Interviewer: How does an antibody grip a surface where greasy side chains lie among acids and lysines? That is the problem at this site on a DUF1653 domain-containing protein from the Patescibacteria group.

The target is: MKSLEIGAVYRHYKGTKVKVLFEAIQSETKEHLVIYMHLEDGIIWARPKHMFLENIILDGKEIERFEKIEQEILIKPR

The starting antibody Fv is: VH: QVQLVQSGAEVKKPGSSVKVSCKASGYTFNNRMISWVRQAPGQGLEWIGGIQPLLEIANYNAKFQGRVTITVDKSTTTAYMELSSLRSEDTAVYFCARIGGGKEGGGMDVWGQGTTVTVSS VL: DIQMTQSPSSLSASVGDRVTITCKASQSINDKLAWYQQKPGKAPKFLIYAASNRASGVPDRFSGSGSGTDFTLTISSLQPEDFATYFCQQQFDLPQTFGQGTKLEIK

Co-folded model of the target and the binder:
């Protein structure tokens, strides 16, 4: 089972990049969520953890929905 | 109405630094990324970097990494861009711009008026 | 970095003409393309997002099309106030990059 790395950057199979911020629990369903930010617009999203980590079938090939990639240099202001 | 108001023009010597401010109003500052873009005289637009104000997470164009720092002051809803080790080729108009809310993708839907920075000896 | 190449670099046209400006990406950017209008001495104005959607307040004569690598901005009936420089911008990957601009001059 793949593990989620908090603070890492992932690429969605459609090409966009996200930074994983933290995990949360959906209060009504108790489902574990991944909270992440799209790098291009800074908008914060939530997705079930199992969906974030799952593989999908694209053109007959099994690929990661979100592939962990080398972290881009991000400099937080002091 | 949504506004981004930038600090005034600057004349700088090579090797010095400049810090441009961008005061935001008319929307929830923490909810939208602010980007910085520059335009040299007679030239096109070049993305410098951007910051997510709530998280204070900044991304930079590698061309400028090491010389640029983008920050925010959430209490004054103001973004800042500081460029150090100035060279004559840094002479440009510097714009801040707000990133659109979802459907616009990474589109820059509101722009500041621009700040002219002139680097000359 | 994703290169954005606009053509033509400049063009002259008359009021009422149909004008087409193109923008080509060095790799697929899906529909993650914006267009901006910039008048001399002013900041750019948001014109088109997601390749084909007009931003708020943009007149119907402006339209965008394309996906992948090839994109077009069309002004169906040129007006005097459309004299400006037009830039495309890809929003697919960082660093965000712009085309070099197309200057539209009214004859």
């Amino acid at each position: 089972m793949k593990s989620l790395e908090i603070g890492a950057v992932y690429r969605h199979y459609k090409g966009t990049k996200v930074k994983v911020l933290f995990e949360a629990i959906q209060s009504e369903t108790k489902e574990h969520l991944v909270i992440y930010m799209h790098l291009e617009d800074g908008i914060i999203w939530a997705r079930p953890k199992h969906m974030f980590l799952e593989n999908i079938i694209l053109d007959g090939k099994e690929i990661e929905r979100f592939e962990k990639i080398e972290q881009e240099i991000l400099i937080k202001p002091r | 109405q949504v506004q981004l108001v930038q600090s005034g023009a600057e004349v700088k010597k090579p090797g010095s630094s400049v810090k441009v401010s961008c005061k935001a109003s008319g929307y929830t500052f923490n909810n939208r990324m602010i980007s910085w873009v520059r335009q040299a005289p007679g030239q096109g637009l070049e993305w410098i970097g951007g910051i997510q104000p709530l998280l204070e997470i900044a991304n930079y164009n590698a061309k400028f990494q090491g010389r640029v720092t983008i920050t925010v002051d959430k209490s004054t809803t103001t973004a800042y861009m500081e460029l150090s080790s100035l060279r004559s080729e840094d002479t440009a108009v510097y714009f801040c711009a707000r990133i659109g809310g979802g459907k616009e993708g990474g589109g820059m839907d509101v722009w500041g008026q621009g700040t002219t920075v002139t680097v000359s000896s | 970095d994703i290169q954005m190449t606009q053509s033509p670099s400049s063009l002259s046209a008359s009021v009422g003409d149909r004008v087409t400006i193109t923008c080509k990406a060095s790799q697929s950017i899906n529909d993650k393309l914006a267009w901006y209008q910039q008048k001399p001495g002013k900041a750019p104005k948001f014109l088109i997002y997601a390749a084909s959607n007009r931003a708020s307040g943009v007149p119907d004569r402006f339209s965008g099309s394309g996906s992948g690598t090839d994109f077009t901005l069309t002004i169906s009936s040129l007006q005097p106030e459309d004299f400006a420089t037009y830039f495309c911008q890809q929003q697919f990957d960082l660093p965000q990059t712009f085309g070099q601009g197309t200057k539209l001059e009214i004859k």

Designer: All structures and binding effects here are predicted by computation, with none measured experimentally. H: and L: mark the antibody's heavy and light chains, target residues have no prefix, and numbering is sequential along each chain. Target strands present L21, M37, I43, I44 and W45 along with K17 and K19, while a loop carries L39, E40 and D41.

Interviewer: The start is our working design. What does H:M33D do?

Designer: H:M33, in CDR-H1, rests against D41. The change is expected to reduce affinity sharply, and the mutant has no reliable placement on the target. An acid beside D41 probably brings repulsion while removing methionine's packing.

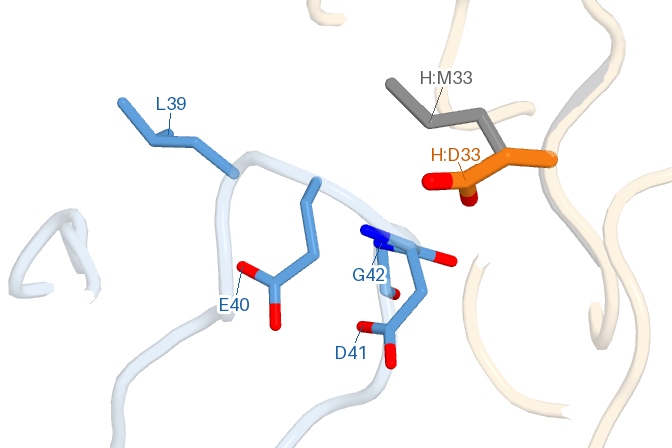
H:M33D is overlaid on the earlier pose near E40, D41 and G42, with the old side chain gray, the new one orange and target residues blue. Only one of the repeated predictions is pictured each time, with dashes for its possible hydrogen bonds; the text goes by what most predictions agree on, which may be fewer bonds.

Interviewer: What about H:G102I + L:Q91S?

Designer: H:G102 in CDR-H3 only grazes D41 and I43, as L:Q91 in CDR-L3 does E40. The modelled interaction gets stronger, and this becomes the working design. H:I102 lies against I43 and W45, while L:S91 remains marginal. Elsewhere, L:K32 gains a salt bridge to E40 and L:F92 meets T16. Covering hydrophobic surface is a plausible reason, though neither change is seen alone.

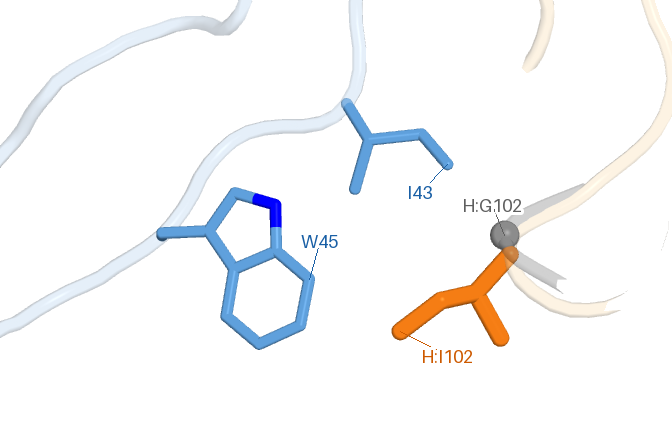
H:G102I is shown with I43 and W45.

Interviewer: How does H:I57M + L:L94F compare?

Designer: H:I57 in CDR-H2 contacts K19 and M37, and L:L94 in CDR-L3 contacts L39. Predicted affinity is about the same, so neither change is kept. The methionine trades M37 for L74 and the phenylalanine stays on L39. L:F92 loses T16, and L:Q96 loses its hydrogen bond to the E40 backbone. Both positions seem to tolerate some hydrophobic alternatives.

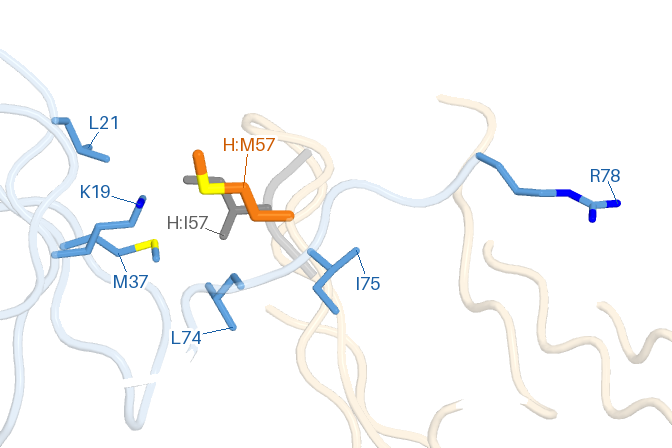
H:I57M is shown with K19, M37 and L74.

Interviewer: And H:I99F + H:G101R + L:K32L?

Designer: In CDR-H3, H:I99 leans on D41 and H:G101 brushes I43, while L:K32 in CDR-L1 pairs with E40. The modelled interaction gets much weaker, and the working design stands. No dependable pose emerges. Leucine cannot form the salt bridge and the larger side chains may crowd the interface, but their effects cannot be separated.

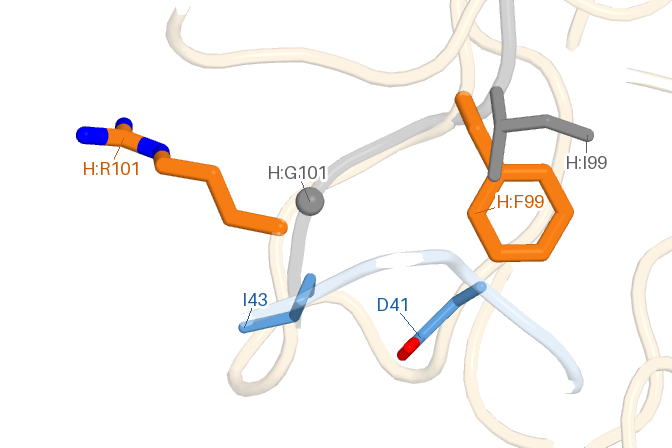
H:I99F + H:G101R is shown with D41 and I43.

Interviewer: What happens with H:L54Y + H:I102F + L:L94V?

Designer: H:L54 in CDR-H2 just reaches I44, H:I102 covers I43 and W45, and L:L94 meets L39. This mutant is expected to reduce affinity and is set aside. The tyrosine finds no consistent partner, and the phenylalanine retains only W45. The valine contacts L39 and E40 and hydrogen bonds to K17 through its backbone, and H:T71 reaches P77. Those gains may be outweighed by losing the L:K32 salt bridge and the hydrogen bond from H:Q52 to the G42 backbone.

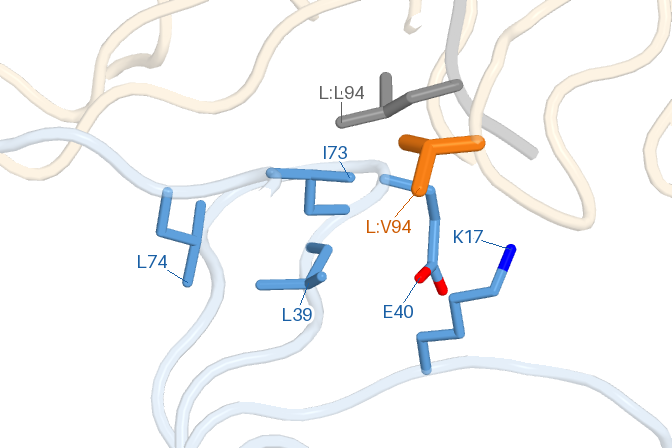
L:L94V is shown with K17, L39 and E40.

Interviewer: How about H:L55R + L:D93W + L:L94W?

Designer: H:L55 in CDR-H2 sits on L21 and I44, L:D93 forms a salt bridge with K17, and L:L94 touches L39. Together the changes are expected to reduce affinity greatly, so none is kept. The binding pose is uncertain. A charge on hydrophobic surface, a missing salt bridge and bulky neighbouring tryptophans could each contribute.

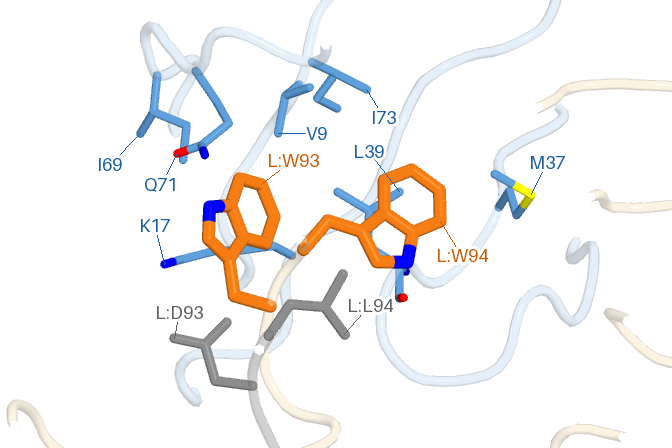
L:D93W + L:L94W is shown with K17, L39 and I73.

Interviewer: What does H:N59D + L:S91N give?

Designer: H:N59 in CDR-H2 skims L39, L74 and I75, and L:S91 skims E40. The modelled interaction holds level, and the working design stays. The aspartate only brushes L39 and L74, and the asparagine E40, so these polar swaps probably engage too little to matter.

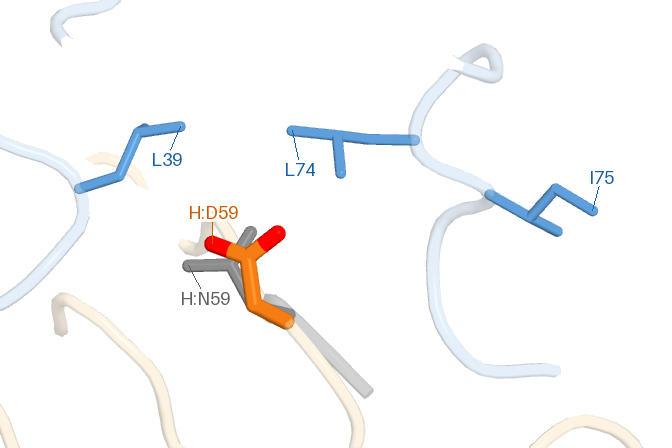
H:N59D is shown with L39, L74 and I75.

Interviewer: And next door, H:A58T?

Designer: H:A58 makes only glancing contact with K76. Expected affinity is essentially unchanged, and alanine stays. Threonine is just as marginal there, which may explain the indifference, although H:L55 slips off I44.

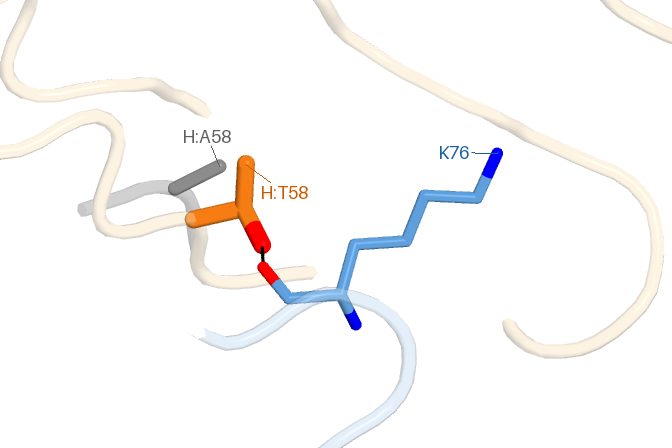
H:A58T is shown with K76.

Interviewer: What about H:G101K + H:I102L?

Designer: H:G101 hardly reaches I43, whereas H:I102 rests on I43 and W45. The modelled interaction is about as strong as before, so the mutant is not adopted. Lysine stays peripheral, leucine covers the same pair as isoleucine, and H:L55 again loses I44. An aliphatic side chain of the same size seems to serve similarly.

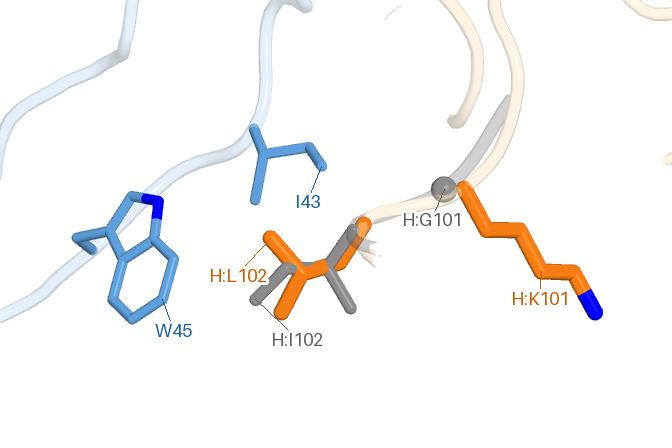
H:G101K + H:I102L is shown with I43 and W45.

Interviewer: How does H:N59V + L:F92K + L:Q96K fare?

Designer: H:N59 lies at the fringe of L39, L74 and I75. In CDR-L3, L:F92 rests on G15 and T16, and L:Q96 hydrogen bonds to the E40 backbone. The combination is expected to enhance affinity and becomes the working design. H:V59 settles against L39, L:K92 hydrogen bonds to the K14 backbone, L:K96 keeps the E40 bond, and L:L94 gains I73. Added hydrophobic contact and positive charge near the acidic loop may both help, but no single change can take the credit.

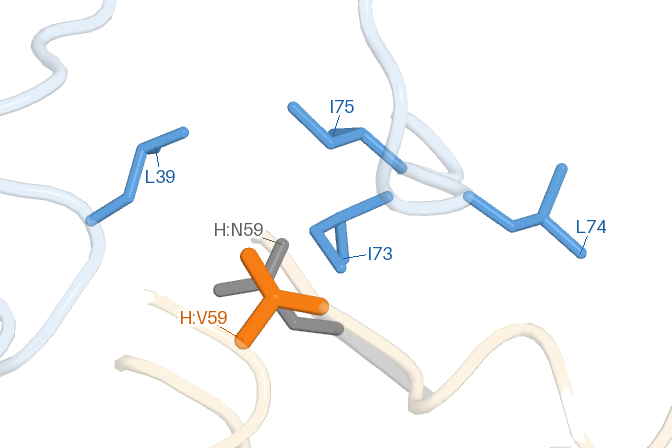
H:N59V is shown with L39, I73, L74 and I75.

Interviewer: From there, what does H:I102N + H:G106D + L:S91T do?

Designer: H:I102 covers I43 and W45, H:G106 in CDR-H3 grazes D41, and L:S91 grazes E40. The modelled interaction gets weaker, so these changes are dropped. Asparagine only brushes I43, the aspartate presses against the like-charged D41, and threonine has no lasting contact. H:L55 gains M37, but L:D93 ends up near E40, and the L:K32 salt bridge and L:K92 hydrogen bond disappear. Lost hydrophobic cover and repulsion between acids are likely causes.

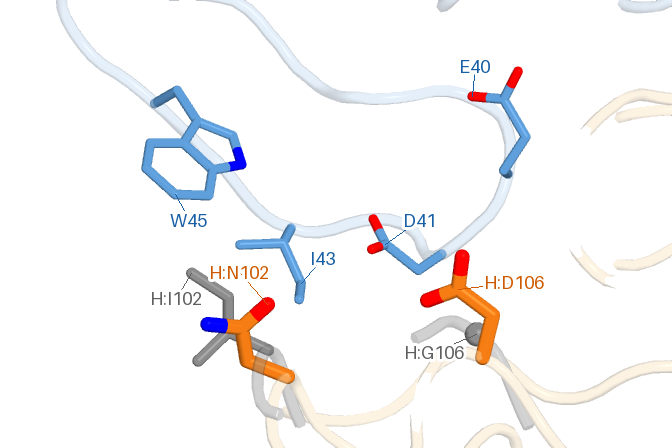
H:I102N + H:G106D is shown with D41, I43 and W45.

Interviewer: And L:L94K alone?

Designer: L:L94 nestles among L39, E40 and I73. Lysine is expected to reduce affinity severely, so leucine stays. The new side chain merely skims L74. H:V59 gains L74, but H:E56 leaves R78, and backbone hydrogen bonds from H:A58 to K76 and from H:Y60 to L74 are lost. A charge seems to suit this largely hydrophobic spot poorly, with effects reaching the heavy chain.

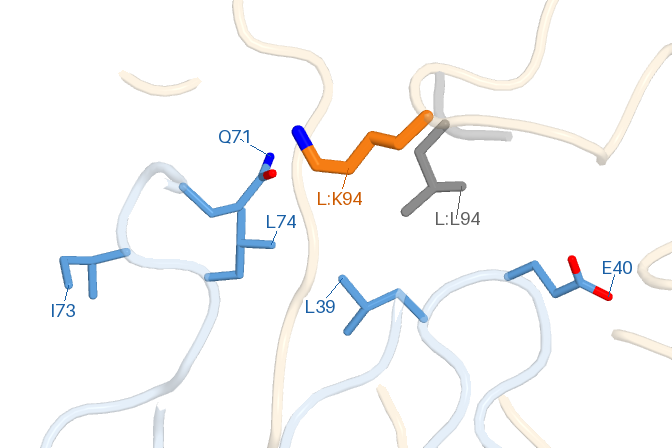
L:L94K is shown with L39, E40, I73 and L74.

Interviewer: What about L:L94G + L:K96E?

Designer: L:L94 has those same partners, and L:K96 bonds to the E40 backbone. Here the modelled interaction gets far weaker, and the working design is retained. Glycine only grazes K17, and glutamate only E40. Removing leucine's packing and bringing an acid toward E40 probably both cost something, in unknown shares.

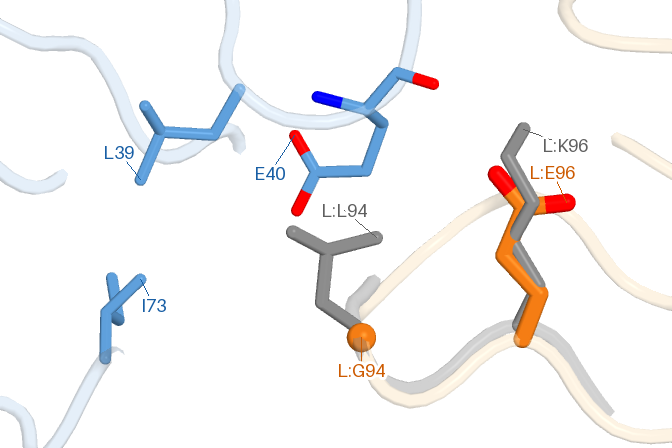
L:L94G + L:K96E is shown with L39, E40 and I73.

Interviewer: What happens with H:L55V?

Designer: H:L55 lies on L21 and I44. Shortening it is expected to enhance affinity, and valine joins the working design. Yet it only brushes L21, M37 and I44. The H:A58 backbone bond to K76, the H:Y60 contact with K76 and the L:K32 salt bridge also go. The contacts do not explain this gain.

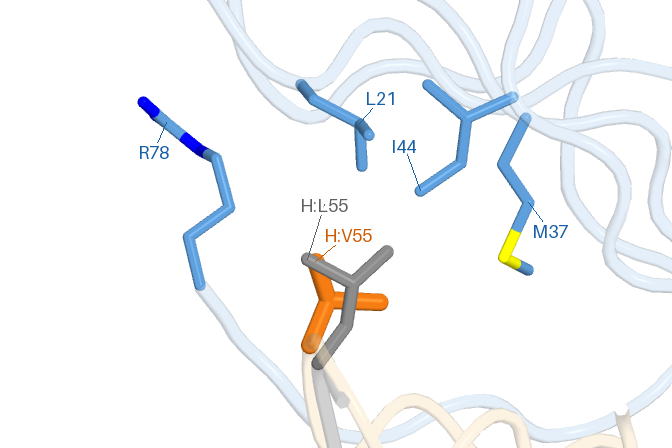
H:L55V is shown with L21, M37 and I44.

Interviewer: And H:M33H?

Designer: H:M33 now rests on D41 and G42. With histidine the modelled interaction gets weaker, so methionine stays. Histidine touches the same residues, leaving the cause unclear. Perhaps a flexible, nonpolar chain fits there better than either a polar ring or an acid.

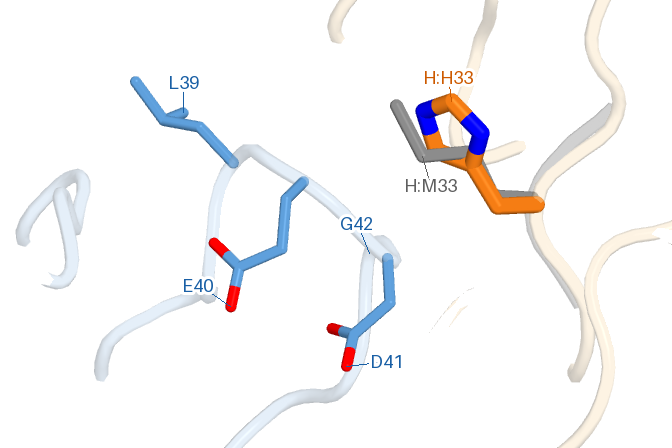
H:M33H is shown with E40, D41 and G42.

Interviewer: Which design comes out best overall?

Designer: The one carrying H:L55V + H:N59V + H:G102I + L:Q91S + L:F92K + L:Q96K. Its modelled interaction is much stronger than the start's, and its interface is predicted with confidence.

Its sequence is: VH: QVQLVQSGAEVKKPGSSVKVSCKASGYTFNNRMISWVRQAPGQGLEWIGGIQPLVEIAVYNAKFQGRVTITVDKSTTTAYMELSSLRSEDTAVYFCARIGGIKEGGGMDVWGQGTTVTVSS VL: DIQMTQSPSSLSASVGDRVTITCKASQSINDKLAWYQQKPGKAPKFLIYAASNRASGVPDRFSGSGSGTDFTLTISSLQPEDFATYFCQQSKDLPKTFGQGTKLEIK

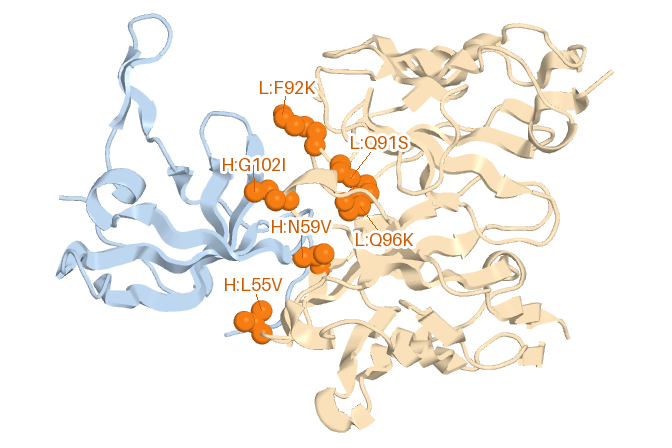
The whole final complex shows the target in pale blue, the binder in pale orange and side chains that differ from the start as orange spheres.

Interviewer: So what does this target want from a binder?

Designer: The predictions favor medium-sized nonpolar side chains across much of the interface. Single changes give the clearest support to L:L94, against L39, E40 and I73, and to H:M33, against D41 and G42. Alongside them, H:I102 covers W45, H:V59 meets L39, H:I99 meets D41, and H:I57 spans K19, M37 and I75. Framework H:Y60 adds contact with L74. H:V55 is preferred over leucine despite touching little.

The favored polar residues have definite partners. H:Q52, L:K92 and L:K96 hydrogen bond to the backbones of G42, K14 and E40 respectively, and L:D93 pairs with K17.

The predictions argue against new acids facing E40 or D41, lysine in place of L:L94, and histidine in place of H:M33. With less certainty, because the changes come in groups, they also discourage stripping away the L:L94 side chain, making H:I102 polar, and adding several bulky residues at once.